Researcher: The site on this lipocalin-like domain-containing protein from Rufibacter immobilis mixes hydrophobic side chains with exposed loop backbone and charges of both signs. How should a small helical binder cover such a surface?

Target: MSMKKRYLFPLSLLPALLLVSCSDDEDAVSKEELLKNKRWNIAALQVTSPSSIDYYQTFAACQRDNFAQFQEGGVLLMDEGATKCNAPTPQQASGTWSLQDDLLHVEGIEALGIPADKLELTLTGITNTTLTANFTQGGLTGTLRMAVQ

Starting binder: QEEESRNEALIQAIEQMIQQLQRLLRRSASEEDGKGGRERREEREFLFRFLFRLQQMLARLKEESRRQ

Backbone model:
Amino acid sequence: MSMKKRYLFPLSLLPALLLVSCSDDEDAVSKEELLKNKRWNIAALQVTSPSSIDYYQTFAACQRDNFAQFQEGGVLLMDEGATKCNAPTPQQASGTWSLQDDLLHVEGIEALGIPADKLELTLTGITNTTLTANFTQGGLTGTLRMAVQ
Amino acid sequence: QEEESRNEALIQAIEQMIQQLQRLLRRSASEEDGKGGRERREEREFLFRFLFRLQQMLARLKEESRRQ
């Protein structure tokens, strides 16, 4: 009975195609992975509103070698680098960080020379060696650029 | 020559920013809002810290300019 079904296929096409197409997504380097476990120096800091100032020009040479490292568990390590501006300052300080999409939240960051306890950064770009971000806080807006040491 | 001109421009930019921060602080002090108390306090603290830092930098730059 029922020997009229001579074409038993194209039904087998569906499973094979699904198995091939899924590998590209897992190879992308996440923003978090680009950020973590590197020594980031401040490379530029511009306030753009309510008026314009190149805040990085106010950094002394001893501040410019300070770096931040975004460590596991939301620990932000800050280091005075090769030189200290004040001898009594500890070589290292600790803060916190978290990243949600493009929003990088940092706390305890005074050791970097930024006069803020907390900062919310919107990442606008990140590579293996650079990051750029915008901030708006307290009626000020500006941009931050950091680079790997 | 170029270094001295850049320092003068930086001094002027800092002075202008100090005036703007003082304006923002005056506006923040006059606002009253039932819900924003902590957020407003944090904003004022940020502005005071930024203002204080700029005032220190201005004094340093003016002292360096005076000494030559």
């Amino acid at each position: 009975m029922s020997m009229k079904k001579r074409y038993l296929f194209p039904l087998s096409l569906l499973p094979a195609l699904l198995l091939v197409s899924c590998s590209d997504d897992e190879d992308a380097v996440s923003k978090e992975e680009l950020l973590k476990n590197k020594r980031w120096n401040i490379a530029a800091l511009q306030v753009t509103s309510p008026s314009s100032i190149d805040y990085y020009q106010t950094f002394a040479a001893c501040q410019r070698d300070n770096f931040a490292q975004f460590q596991e568990g939301g620990v932000l390590l800050m280091d005075e680098g090769a030189t200290k501006c004040n001898a009594p300052t500890p070589q290292q300080a600790s803060g916190t960080w978290s990243l949600q999409d493009d929003l990088l939240h940092v706390e305890g960051i005074e050791a970097l020379g930024i006069p803020a306890d907390k900062l919310e950064l919107t990442l606008t770009g990140i590579t293996n060696t650079t990051l750029t971000a915008n901030f708006t806080q307290g009626g000020l807006t500006g941009t931050l650029r950091m680079a790997v040491q | 020559q170029e270094e001295e001109s850049r320092n003068e421009a930086l001094i002027q930019a800092i002075e202008q920013m100090i005036q703007q921060l003082q304006r923002l602080l005056r506006r923040s002090a006059s606002e009253e809002d039932g819900k924003g108390g902590r957020e407003r306090r944090e904003e004022r603290e940020f502005l005071f810290r930024f203002l204080f830092r700029l005032q220190q930098m201005l004094a340093r730059l003016k002292e360096e300019s005076r000494r030559q």

Modeller: The binder starts with two helices laid across it. Every structure and outcome here is computed, and nothing is measured. Each mutant is compared with the current lead, initially the starting binder.

Researcher: What does Q16W+R49Y+R60V do? Binder Gln16 touches target Ser51, Arg49 forms a salt bridge with target Glu110, and Arg60 hydrogen-bonds to the backbone of target Thr58.

Modeller: It is far inferior by the score, and the complex cannot be modelled reliably. Losing both arginines' polar links could contribute, as could the bulky tryptophan, but their effects are inseparable.

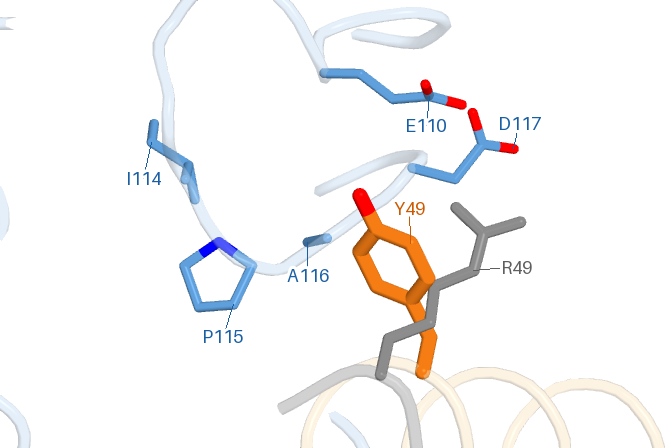
R49Y near target Glu110, Pro115 and Asp117, with the old side chain gray, the new one orange and target residues blue. Dashes in these pictures mark polar contacts in a single prediction; a bond that most other predictions lack is treated as absent in the text.

Researcher: And L21Y+F50M? Leu21 rests against target Leu140, and Phe50 against target Val47, Tyr55, Pro115 and Leu140.

Modeller: By the score, this is far inferior too, with no dependable placement of the binder. Both mutations reshape the contact around target Leu140, where a large polar ring or a flexible methionine may fit poorly.

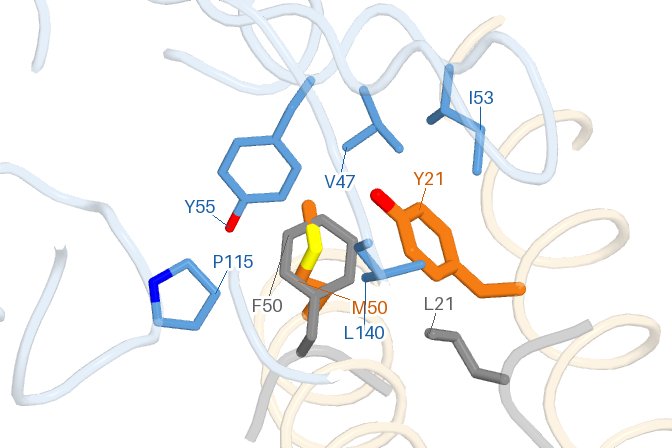
F50M and L21Y with target Val47, Tyr55, Pro115 and Leu140.

Researcher: In E45R+L47E, Glu45 has no lasting partner, while Leu47 lies against target Gly138.

Modeller: The mutant is superior by the score and becomes the current lead. Arg45 forms a salt bridge with target Asp117, and Glu47 hydrogen-bonds to the backbone of target Gly139. Replacing an acid with a base near an aspartate makes chemical sense, though either mutation could supply the gain.

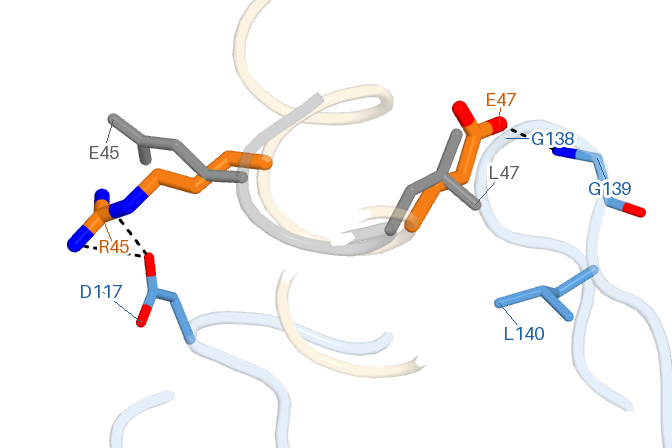
L47E and E45R with target Asp117, Gly138 and Gly139.

Researcher: What about Q20A+F50V+R53H? Gln20 touches target Pro50, Phe50 covers the hydrophobic patch, and Arg53 leans on target Pro115.

Modeller: This is superior by the score, so all three mutations carry forward. Ala20 keeps the proline contact, and Val50 still meets target Tyr55, Pro115 and Leu140, though not Val47. His53 touches target Pro115 and Tyr55, hydrogen-bonding to the latter. Smaller side chains may let the helices sit more snugly, but none earns individual credit.

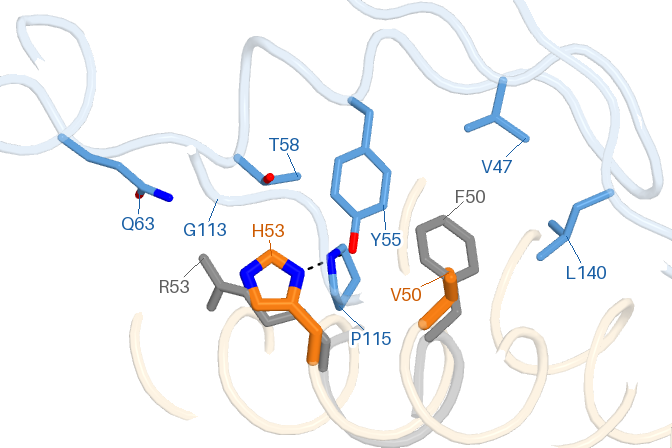
F50V and R53H with target Tyr55, Pro115 and Leu140.

Researcher: Take L21I+E47L. Leu21 now contacts target Pro50 and Leu140, and Glu47 has its bond to target Gly139.

Modeller: The score is about level, and the current lead stays. Ile21 only grazes target Leu140, while Leu47 settles against target Gly138 and Leu140. Nonpolar contact may compensate for the lost hydrogen bond.

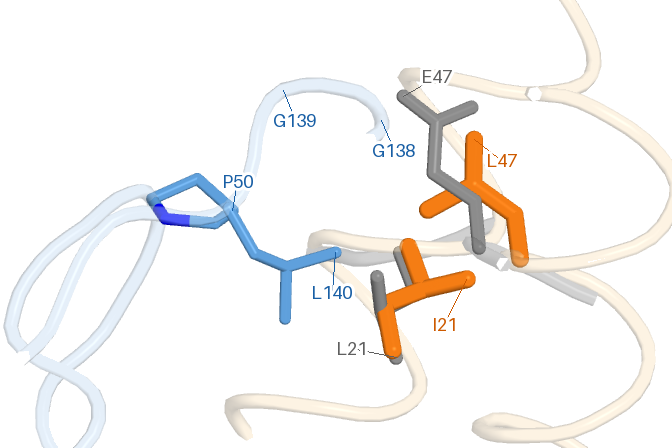
E47L and L21I with target Pro50, Gly138, Gly139 and Leu140.

Researcher: How does M57V fare? Met57 sits against target Thr58.

Modeller: It proves superior by the score and joins the current lead. Val57 keeps that contact, and binder Arg60 regains its hydrogen bond to the threonine's backbone, which had lapsed. A shorter, less flexible side chain probably allows a closer approach.

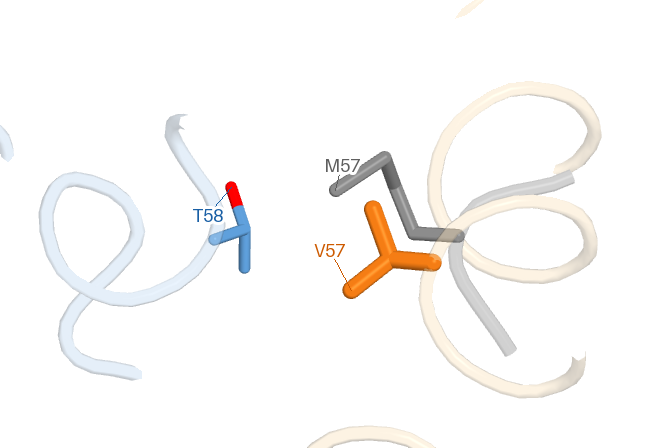
M57V beside target Thr58.

Researcher: Consider S5E+L10F+E43D. Ser5 has no regular partner, Leu10 touches target Ile53 and Gln57, and Glu43 touches target Gly138.

Modeller: The score hardly moves, so none is kept. Glu5 remains unengaged, Asp43 holds the glycine contact, and Phe10 additionally reaches target Thr58. Losses elsewhere, including binder Val50's contact with target Pro115, may offset that.

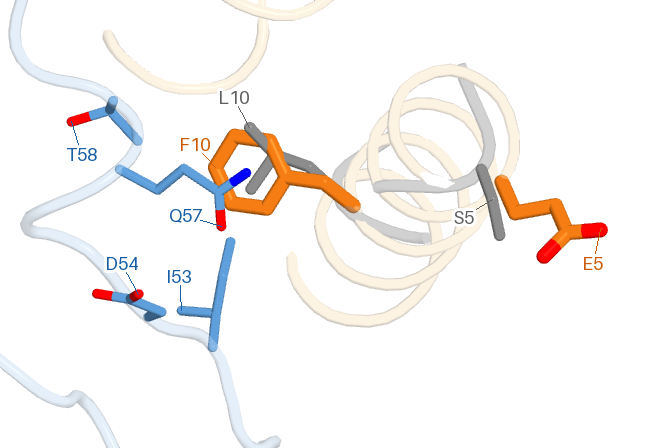
L10F and S5E, with target Ile53, Gln57 and Thr58.

Researcher: What happens with R6K+A13G+L24F? Arg6 is unengaged, Ala13 meets target Ile53, and Leu24 meets target Gly139.

Modeller: That combination is inferior by the score. Lys6 stays free and Phe24 keeps the same partner, but Gly13 scarcely reaches target Ile53. Binder His53 also trades its hydrogen bond from target Tyr55 to Thr58. Glycine removes a methyl group and tends to weaken helices, making it a plausible but unproven cause.

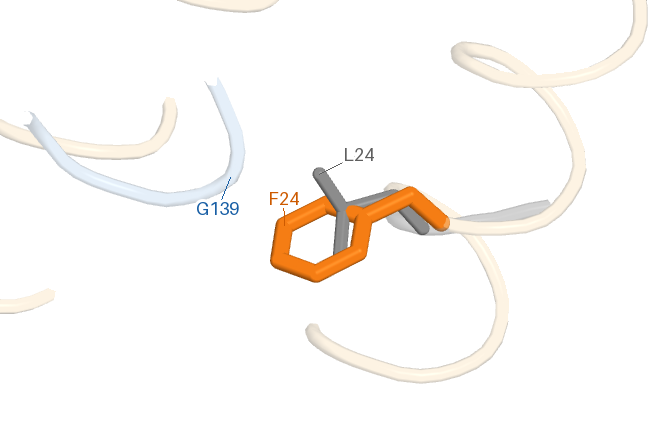
L24F beside target Gly139.

Researcher: And M17L alone? Met17 spans target Val47, Pro50, Ser51 and Ile53.

Modeller: It roughly ties by the score and is not adopted. Leu17 retains only target Pro50 as a packing partner, while its backbone hydrogen-bonds to target Ser51. Methionine's broad reach therefore seems dispensable.

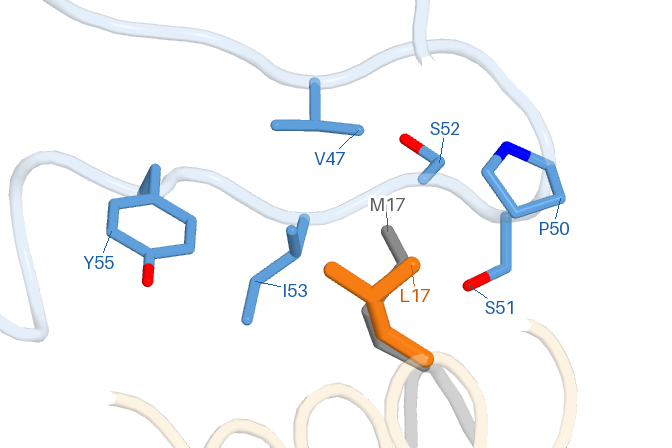
M17L with target Val47, Pro50, Ser51 and Ile53.

Researcher: L21V shortens the side chain touching target Pro50 and Leu140. What follows?

Modeller: Little changes by the score, and Leu21 stays. Val21 merely brushes target Pro50, but binder Leu24 picks up that proline, perhaps covering for it.

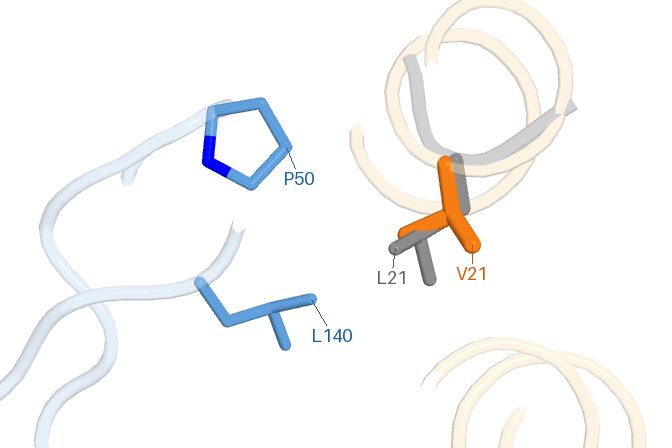
L21V with target Pro50 and Leu140.

Researcher: What of I14F, where Ile14 rests on target Ile53?

Modeller: By the score it is inferior. Phe14 touches target Ile53 and Thr58, yet binder Ala13, Phe46 and Val50 lose target Ile53, Leu119 and Tyr55, respectively. The ring may nudge the helices out of their preferred fit.

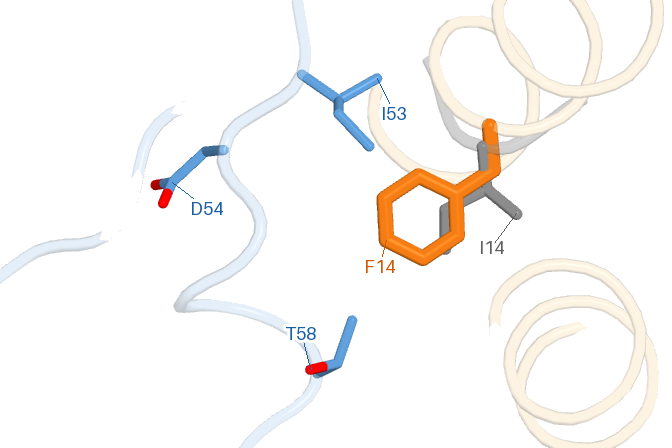
I14F with target Ile53, Asp54 and Thr58.

Researcher: E47L+K62E replaces Glu47, bonded to target Gly139, and Lys62, which has no consistent partner.

Modeller: The score is essentially unchanged, so the current lead holds. Leu47 skims target Gly138 and Leu140, and Glu62 engages nothing. The hydrogen bond appears optional.

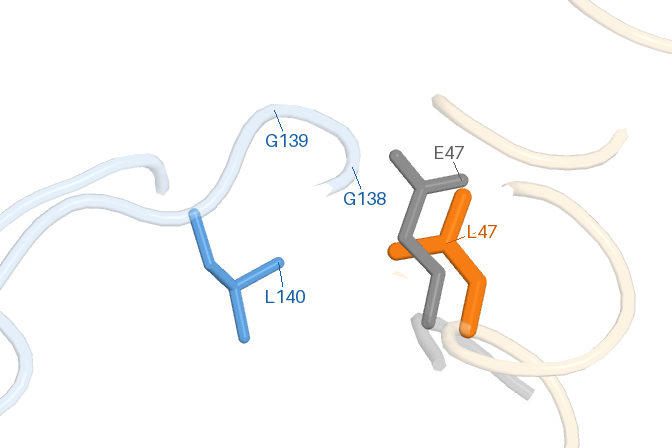
E47L with target Gly138, Gly139 and Leu140.

Researcher: How about E43Q+E47P+R49G? Glu43 and Glu47 meet the target's glycine loop, while Arg49 pairs with target Glu110 and touches target Pro115 and Asp117.

Modeller: It comes out about even by the score and is not kept. Pro47 rests on target Gly138, which Gln43 only grazes, and Gly49 hardly reaches target Pro115. Binder Phe46 gains target Ile114 and Phe135, possibly compensating. Still, the contacts do not really explain tolerating a lost salt bridge and two helix-weakening residues.

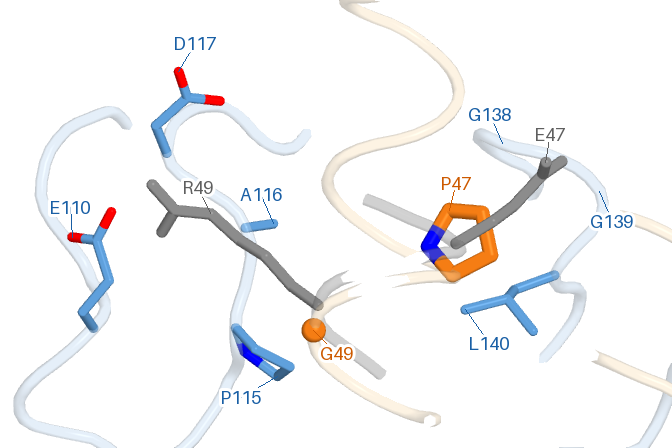
R49G and E47P with target Glu110, Pro115, Asp117 and Gly138.

Researcher: R26A+E47L changes the unengaged Arg26 together with Glu47, the partner of target Gly139.

Modeller: There is no real difference by the score, and neither carries forward. Ala26 finds no partner, and Leu47 lightly touches target Gly138 and Leu140. This tolerance hints that Arg45 mattered more than Glu47 in their joint gain, though it is never tested alone.

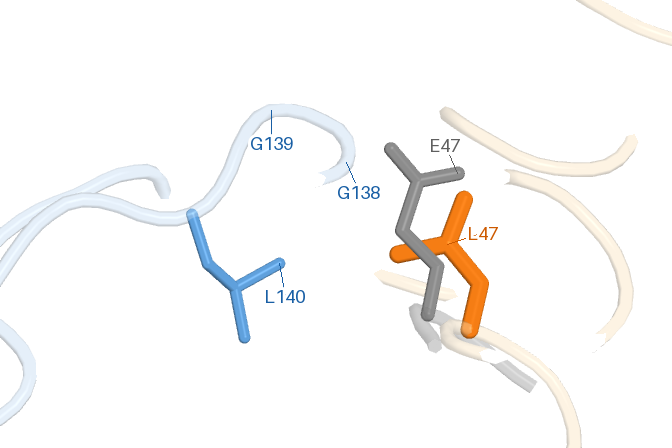
E47L near target Gly138, Gly139 and Leu140.

Researcher: What does L10M+L21I+L54F give? Leu10 touches target Ile53 and Gln57, Leu21 target Pro50 and Leu140, and Leu54 target Tyr55.

Modeller: The result is inferior by the score. Met10 and Ile21 keep those partners, and Phe54 adds target Ile53, but binder Val50 loses target Tyr55 and Pro115. Since other mutants tolerate changes at 10 and 21, crowding by Phe54 is a reasonable suspicion.

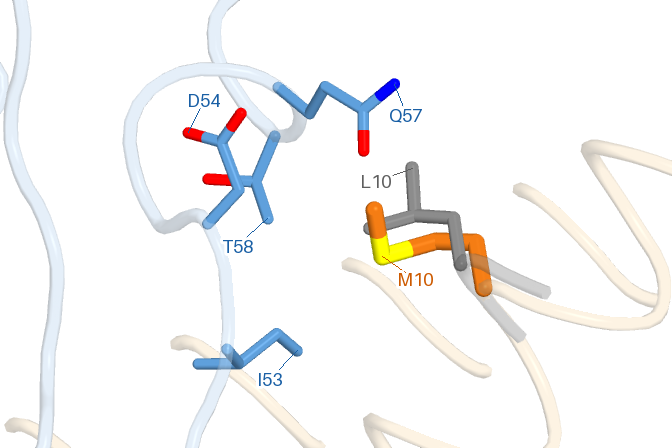
L10M with target Ile53, Gln57 and Thr58.

Researcher: And Q16R? Gln16 now only brushes target Ser51.

Modeller: The two are comparable by the score, so glutamine stays. Arg16 makes the same faint contact, apparently finding no use for its charge.

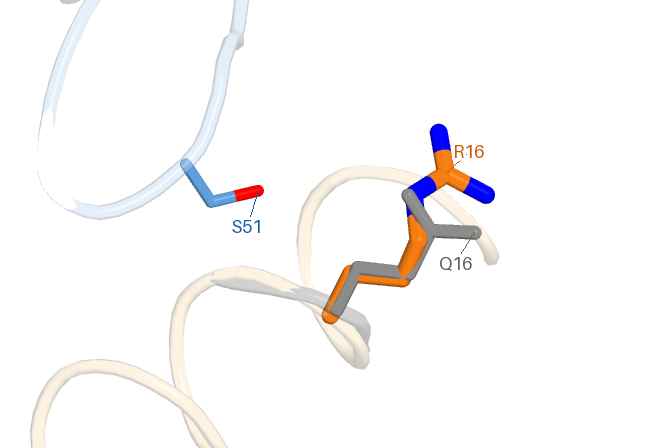
Q16R beside target Ser51.

Researcher: In R27Q+E31D, neither Arg27 on the first helix nor Glu31 in the connecting loop has a persistent target contact.

Modeller: The score stays about where it is, as does the current lead. Gln27 and Asp31 are also unengaged, which likely explains it.

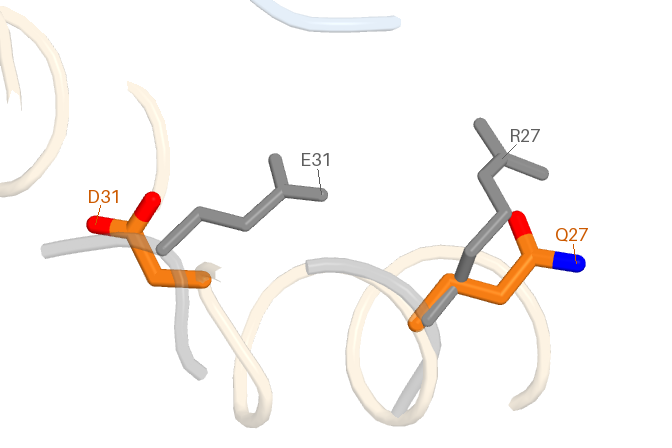
R27Q and E31D, with no target residue close enough to draw.

Researcher: What about L21F+F46D+R60K? Leu21 meets target Pro50 and Leu140; Phe46 lies among target Pro115, Ala116, Leu119, Gln137 and Leu140; and Arg60 bonds to target Thr58.

Modeller: This mutant is far inferior by the score. Phe21 spreads onto target Gly138 and Gly139, Lys60 only grazes target Gln63, and Asp46 puts negative charge near target Asp117. Trading a well-packed ring for charge repulsion is the likeliest cause, although the other mutations may contribute.

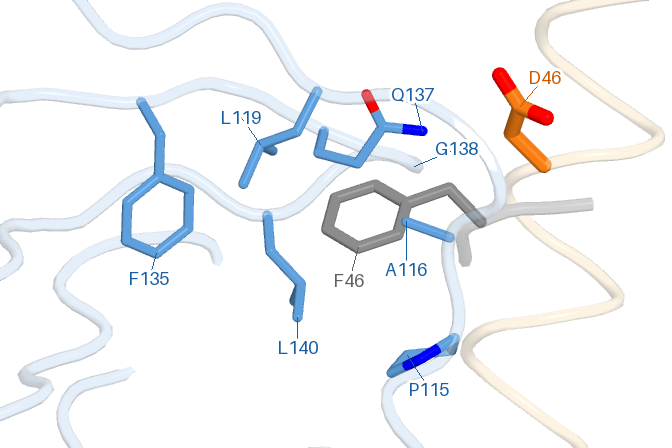
F46D with target Pro115, Ala116, Leu119, Gln137 and Leu140.

Researcher: Which design is best overall?

Modeller: The one carrying Q20A+E45R+L47E+F50V+R53H+M57V. It is far superior to the start by the score, and its interface is predicted with confidence.

Final binder: QEEESRNEALIQAIEQMIQALQRLLRRSASEEDGKGGRERREERRFEFRVLFHLQQVLARLKEESRRQ

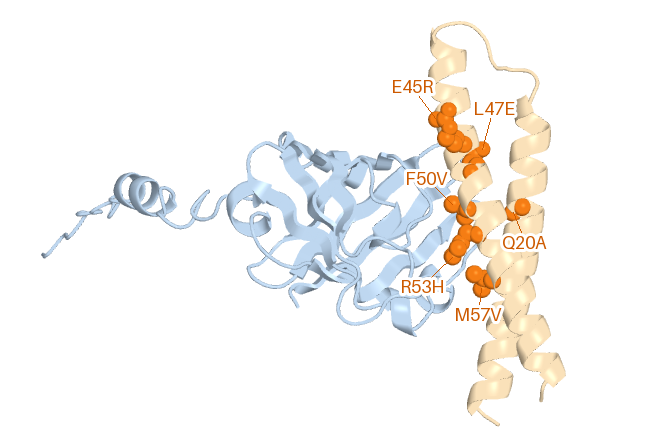
The whole final complex, with the target pale blue, the binder pale orange and side chains that differ from the start as orange spheres.

Researcher: So what does this target want from a binder?

Modeller: The predictions favor a hydrophobic centre, with binder Phe46 and compact Val50 covering target Pro115 and Leu140, and His53 and Leu54 against target Tyr55. On the first helix, they favor Ala13 and Ile14 at target Ile53, methionine or leucine at 17, and small or aliphatic residues at 20 and 21 by target Pro50. Short Val57 at target Thr58 is the only gain traced to a single mutation, and it comes with Arg60's backbone hydrogen bond.

Around the edge, the favored design matches charges: binder Arg45 to target Asp117, Arg49 to target Glu110, and Glu42 to target Lys118. Arg49 can be lost in at least one combination, however, and position 47 accepts varied chemistry.

The predictions argue against phenylalanine at 14. With less certainty, because they come in combinations, they also disfavor an acid at 46, glycine at 13, aromatic rings at 21 or 54, and replacing Arg60.